Designing a minibinder against a DUF2795 domain-containing protein

Our target is a DUF2795 domain-containing protein from a Chloroflexota bacterium.

Target sequence: MARLSLATNGMQEMQASEAASQFVEGLDYPISKDAIIAAAREASVGPTLEEALKKLPEREYSGPEDLTQALNAAA

The starting minibinder, 91 residues long: SEEARREAEEAMEEFKAALDEARGQDPDAYQLLTIKLGNFLYGVRETGRIPEEKARRILARMRELVRRIDSERLRRAFERLRRAVLRFAAQ

Predicted structure:
């Protein structure tokens, strides 16, 4: 199971995880790292997710599972 | 062309303005539409191209999301955006 997990406290962690999951599911794959970051900025996803996205390997992502696993591994 | 790029950017700006005006109606549709708009902005501003097949798929998804929002301004802005993006993708 590839569950996205970003470090936050309590209620903020639950909201951030839901928002991050919605963002990942809303992308149109395949998609490159740079395009993902551009989409994140336009959607104003916040600094925590943007910083996590900047740590991604420079490659194309094939789907939500691929991106989620990469985000968790880069954390 | 520069004309197609300029019109695409203007259409995206008006679409975003119309979308922001209606943001309270459907927060999920709002977020999905902003994500998809970001993809088009990246193509126009950073790479100078948008693959036509991908653009048409994204536009079809956006149309369904726009239908969930009761806004004539947004519907008009979407049709302008669709035309501009397809013109840009064909250049």
């Amino acid at each position: 199971m590839a569950r996205l997990s970003l470090a936050t406290n309590g209620m903020q962690e639950m909201q951030a995880s839901e928002a991050a999951s919605q963002f990942v599911e809303g992308l149109d794959y395949p998609i490159s790292k740079d395009a993902i970051i551009a989409a994140a900025r336009e959607a104003s996803v916040g600094p925590t997710l943007e910083e996590a996205l900047k740590k991604l390997p420079e490659r194309e992502y094939s789907g939500p599972e691929d991106l989620t696993q990469a985000l968790n591994a880069a954390a | 062309s520069e004309e197609a790029r300029r019109e695409a950017e203007e259409a995206m700006e008006e679409f975003k303005a119309a979308l922001d005006e209606a943001r309270g109606q459907d927060p999920d549709a709002y977020q999905l539409l902003t994500i998809k708009l970001g993809n088009f902005l990246y193509g126009v501003r950073e790479t100078g191209r948008i693959p036509e097949e991908k653009a048409r798929r994204i536009l079809a998804r956006m149309r369904e999301l726009v239908r969930r929002i009761d806004s004539e301004r947004l519907r008009r802005a979407f049709e302008r955006l669709r035309r501009a993006v397809l013109r840009f993708a064909a250049q």

The site on the target comprises a helical stretch from Q22 to G26, a loop from L27 to S32, and a helix face carrying D34, A35, A38, A39, E42 and A43. The binder meets it with its second and third helices.

All structures and binding effects here come from computation, not experiment. Each variant makes one mutation in the best binder design so far and is compared with that design.

Q: Does K to D at position 54 reduce binding to the target?

A: Yes, predicted binding falls sharply. The lysine, in helix 3, rests against target D28 and hydrogen-bonds to the backbone of target D28 and P30. The variant cannot be placed reliably, probably because aspartate cannot donate those bonds and brings negative charge to an acidic spot.

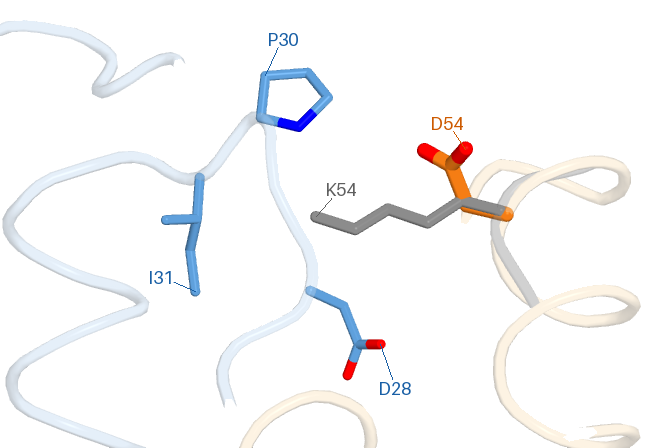
K to D at position 54, overlaid on the earlier pose near target D28, P30 and I31, with the old side chain gray, the new one orange and target residues blue. Dashes in these pictures mark polar contacts in a single prediction; the text follows the consensus of the predictions, so the two can differ.

Q: Tell me what K to A at position 36 does to affinity.

A: It lowers predicted affinity. This helix 2 lysine forms a salt bridge with target D28 and a hydrogen bond to the backbone of target G26. Alanine can do neither, and no dependable binding arrangement emerges.

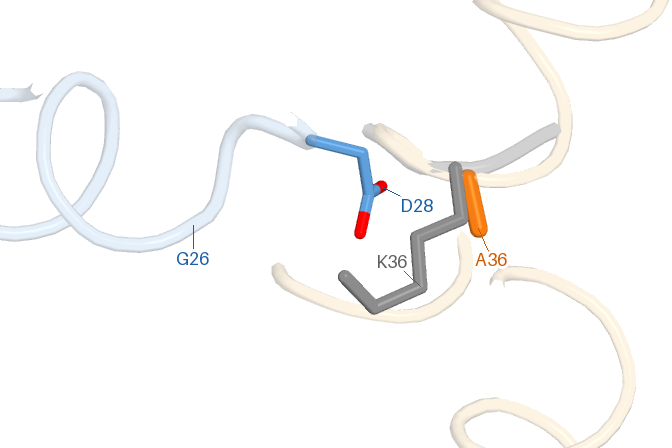
K to A at position 36, overlaid on the earlier pose beside target G26 and D28.

Q: Your verdict on L to N at position 37: a help, a hindrance, or neither?

A: A major hindrance, by prediction. The leucine lies against target E42, and with asparagine the binder's placement becomes uncertain. Asparagine is more polar and less suited to helices, so both packing and helix 2 itself may suffer.

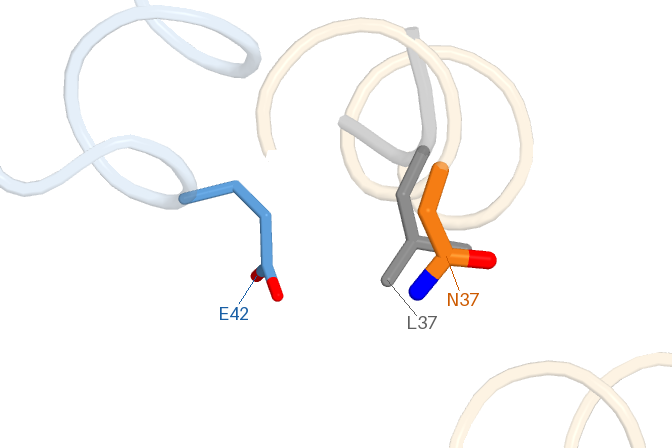
L to N at position 37, overlaid on the earlier pose beside target E42.

Q: Does R to P at position 61 reduce binding?

A: Yes, modelled binding drops steeply, leaving no trustworthy pose. The arginine has no consistent target contact in this design, so lost contacts do not explain it. Proline probably disrupts helix 3.

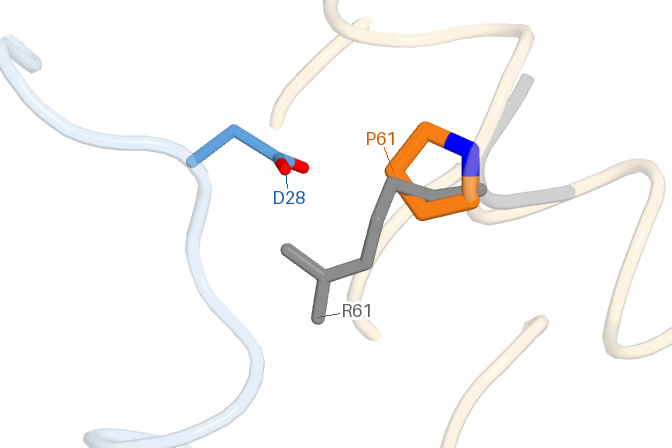
R to P at position 61, overlaid on the earlier pose near target D28.

Q: What does I to D at position 58 do to affinity?

A: It greatly lowers computed affinity. The isoleucine, in helix 3, sits against target D28. Aspartate would put like charges side by side, which may be why the variant finds no settled position.

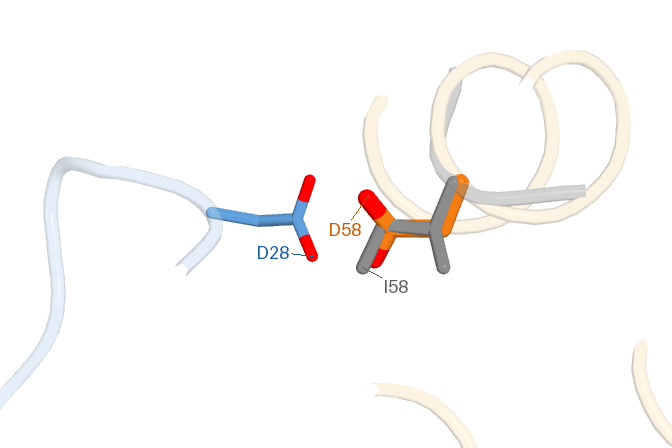
I to D at position 58, overlaid on the earlier pose beside target D28.

Q: Is R to S at position 67 a help, a hindrance, or neither?

A: A help to predicted binding. Neither side chain makes lasting contact with the target from this helix 3 position, so the contacts offer no explanation. S67 is carried forward.

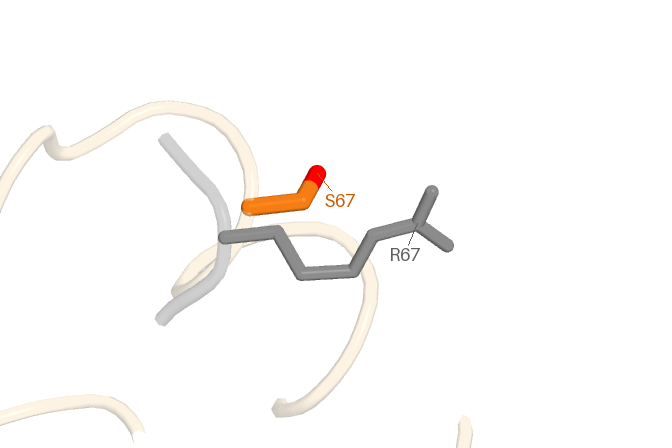
R to S at position 67, with no target residue near enough to draw.

Q: Does Q to V at position 31 reduce binding?

A: No, predicted binding holds. The glutamine, in helix 2, only grazes target Q22 and V45, while valine settles against that Q22. The closer contact brings no clear gain, so the binder keeps Q31.

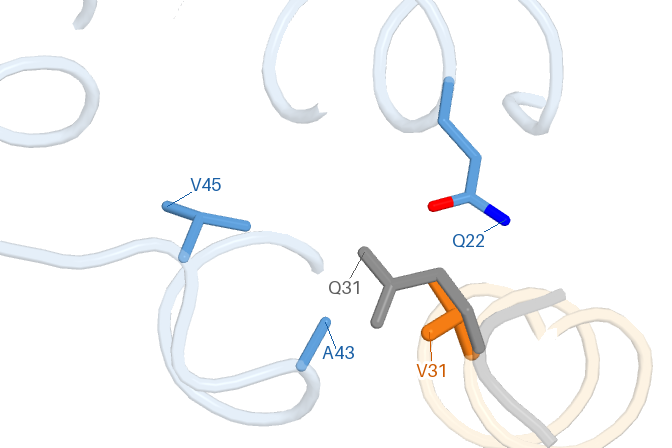
Q to V at position 31, with target Q22, A43 and V45.

Q: Tell me what I to V at position 35 does to affinity.

A: It lowers expected affinity a great deal. The isoleucine reaches from helix 2 to the target's hydrophobic F23 and L27. Valine is just one carbon smaller yet yields no reliable pose, suggesting that this patch needs to be filled precisely.

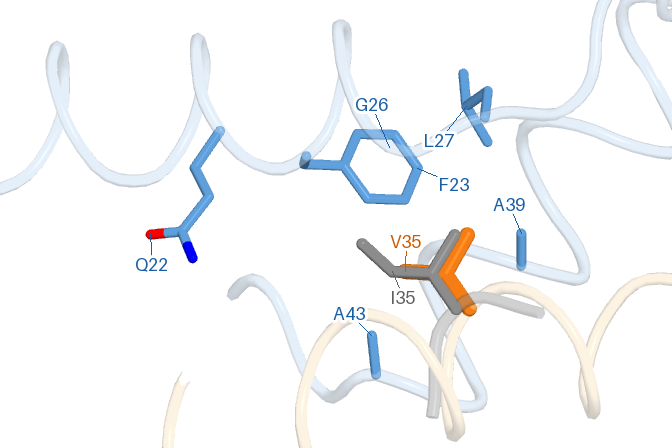
I to V at position 35, with target residues including F23, G26 and L27.

Q: How would you judge D to R at binder position 28: help, hindrance, or neither?

A: A large help, by prediction. The binder's aspartate, in helix 2, hardly reaches target Q22. Arginine lies along that residue and hydrogen-bonds to its backbone, and binder L32 now meets target G26. A longer side chain that donates hydrogen bonds seems to suit this spot. R28 joins S67 in the best design so far.

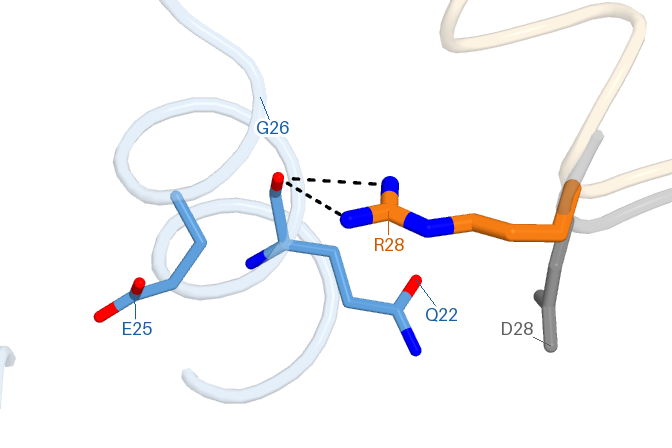
D to R at binder position 28, with target Q22, E25 and G26.

Q: Does Y to F at position 42 reduce binding?

A: No, computed binding stays about level. Both rings extend from helix 2 to cover target D34, A35 and A38, so the hydroxyl appears dispensable. Binder R28 loses its hydrogen bond and binder L32 its contact, at no evident cost. The binder retains Y42.

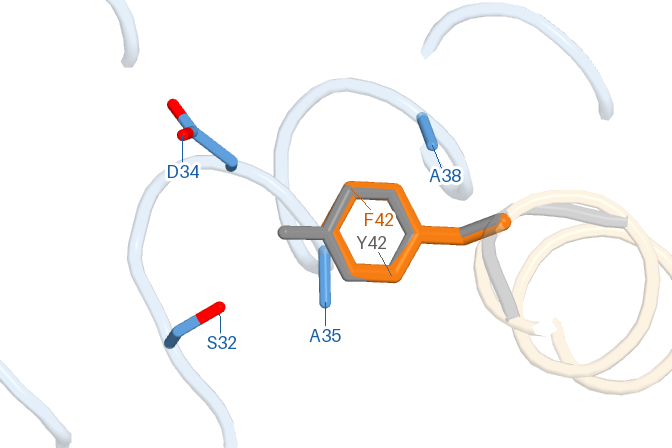
Y to F at position 42, with target S32, D34, A35 and A38.

Q: What does K to I at position 54 do to affinity?

A: It lowers predicted affinity. Lysine's hydrogen bonds to the target loop backbone disappear, and isoleucine makes no stable contact in their place. Since an uncharged replacement also does worse, those bonds probably matter in their own right.

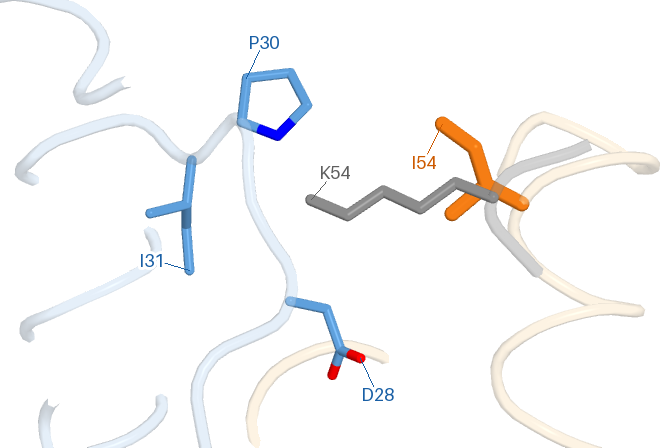
K to I at position 54, with target D28, P30 and I31.

Q: Your verdict on R to N at binder position 28: help, hindrance, or neither?

A: A serious hindrance to modelled binding. Asparagine only brushes target Q22 and lacks arginine's backbone bond. It resembles the original aspartate, suggesting that arginine's benefit goes beyond removing a negative charge.

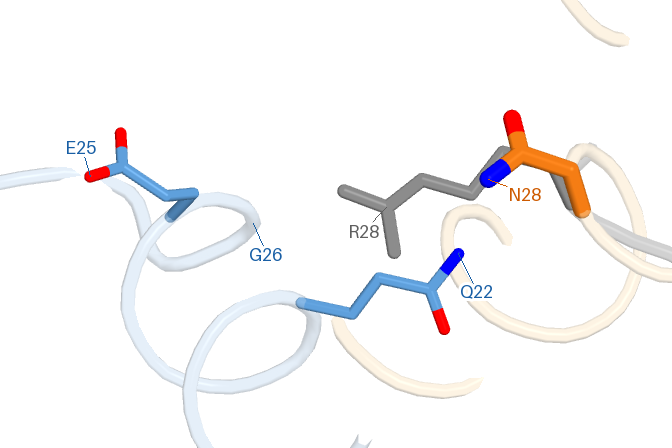
R to N at binder position 28, with target Q22, E25 and G26.

Q: Does I to H at position 35 reduce binding?

A: Yes, the predicted loss is large. Isoleucine nestles against target F23, G26 and L27, whereas histidine gives no convincing complex. Its flat, polar ring, like the smaller valine, presumably matches this hydrophobic surface poorly.

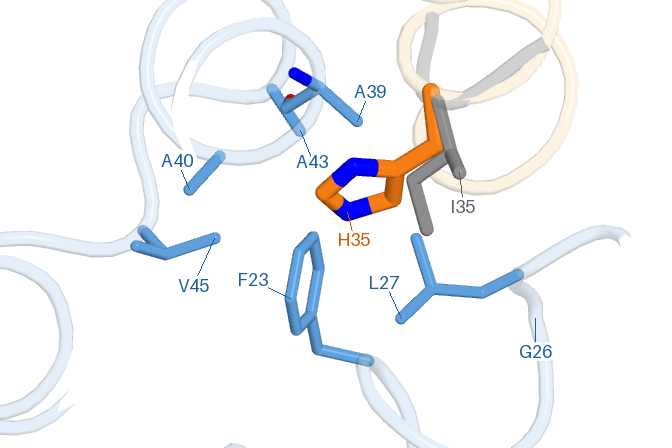
I to H at position 35, overlaid on the earlier pose among target residues including F23, G26 and L27.

Q: Tell me what I to Y at position 58 does to affinity.

A: It sharply lowers computed affinity. Tyrosine keeps the contact with target D28 and adds a hydrogen bond to it, and binder T34 now touches target E42. But binder K36 loses its bond to the backbone of target G26, and binder K54 lets go of target D28. The bulky ring seems to displace more valuable interactions than it adds.

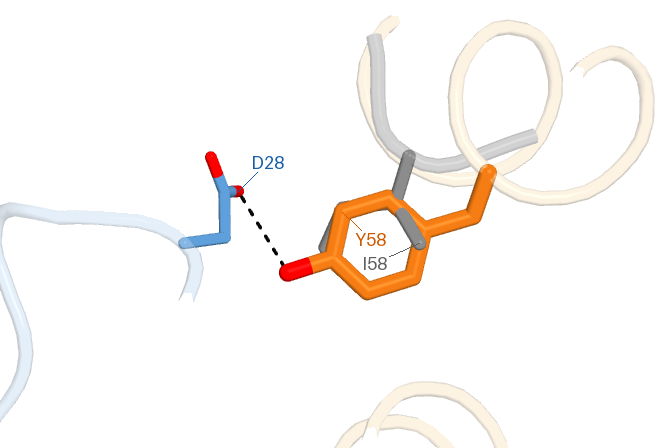
I to Y at position 58, with target D28.

Q: Is L to Y at position 37 a help, a hindrance, or neither?

A: Neither, really, in the prediction. In the best design so far, leucine only skims target E42; tyrosine leans on it, as does binder T34. Given the asparagine result, a sizeable, largely nonpolar residue may be all this position needs. L37 stays.

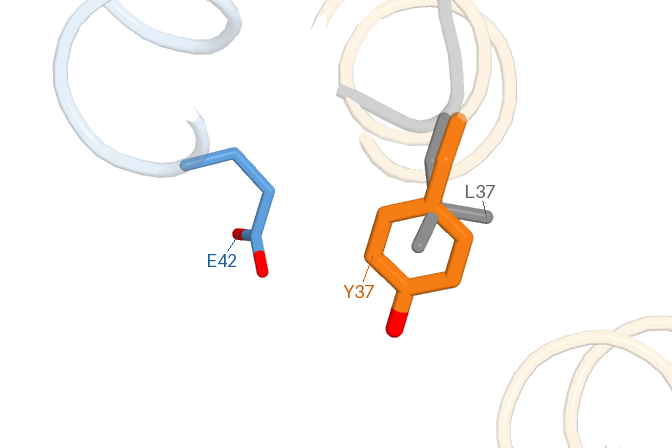
L to Y at position 37, with target E42.

Q: Does N to Q at position 39 reduce binding?

A: No, it increases predicted binding. The asparagine, in helix 2, makes only glancing contact with target I31 and A35. Glutamine fits against target L27, D28 and I31 and hydrogen-bonds to both the backbone and side chain of that aspartate. One extra carbon apparently brings the loop within reach. Q39 is carried forward.

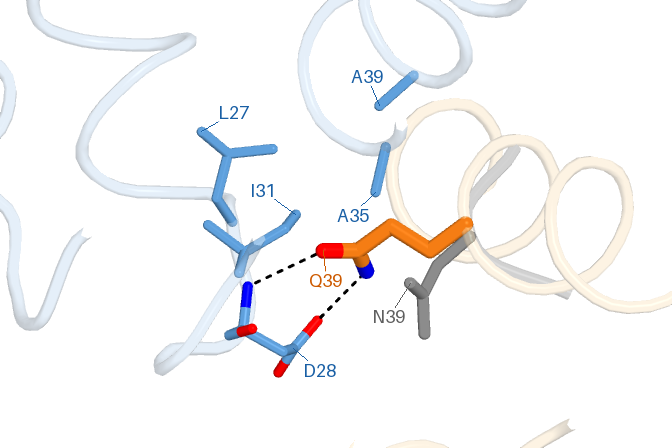
N to Q at position 39, with target L27, D28, I31, A35 and A39.

Q: What does I to W at position 58 do to affinity?

A: It lowers modelled affinity severely. Tryptophan touches target D28, as isoleucine does, and also hydrogen-bonds to it. However, binder Q39 loses its bond to that residue's side chain, binder K54 loses its bond to that residue's backbone, and binder L41 parts from target E42. As with tyrosine, crowding is the likely cause.

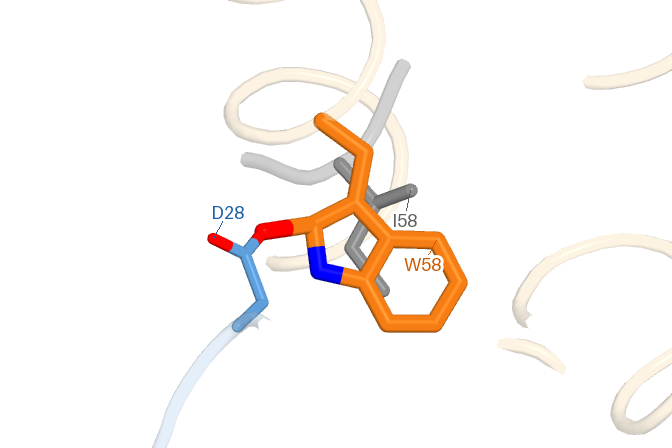
I to W at position 58, with target D28.

The best design overall combines R to S at position 67, D to R at position 28 and N to Q at position 39. It is predicted to bind far better than the start, with a confidently modelled interface.

Its sequence: SEEARREAEEAMEEFKAALDEARGQDPRAYQLLTIKLGQFLYGVRETGRIPEEKARRILARMRELVSRIDSERLRRAFERLRRAVLRFAAQ

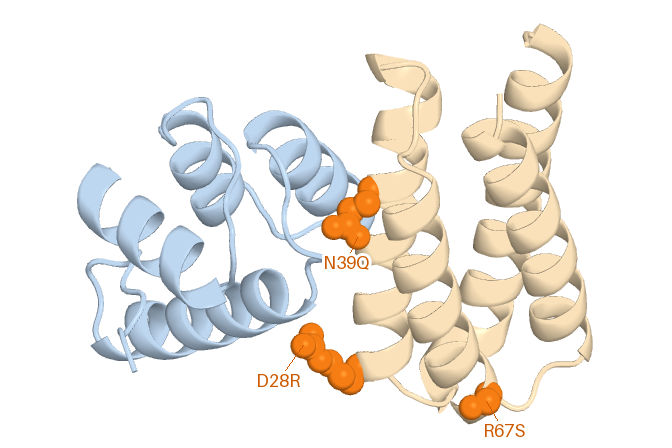
The whole final complex, with the target pale blue, the binder pale orange and side chains that differ from the start as orange spheres.

So what does this target want? The predictions favor a binder that surrounds target D28 and the nearby backbone with positive charges and hydrogen-bond donors: K36, Q39 and K54, along with R61, which forms a salt bridge to that aspartate in the final design. They favor isoleucine at binder position 35 for the hydrophobic patch, isoleucine at 58 beside the loop, and a long arginine at 28 to reach target Q22.

Along the target's helix face, binder T34, L37, L41 and Y42 supply packing, with tyrosine tolerated at 37 and phenylalanine at 42. Serine is preferred to arginine at 67, for no reason visible at the interface.

The predictions argue against aspartate near target D28, proline within helix 3, short polar residues at binder positions 28 and 37, a smaller or polar residue at 35, and large rings at 58, where a new hydrogen bond comes at the expense of existing ones.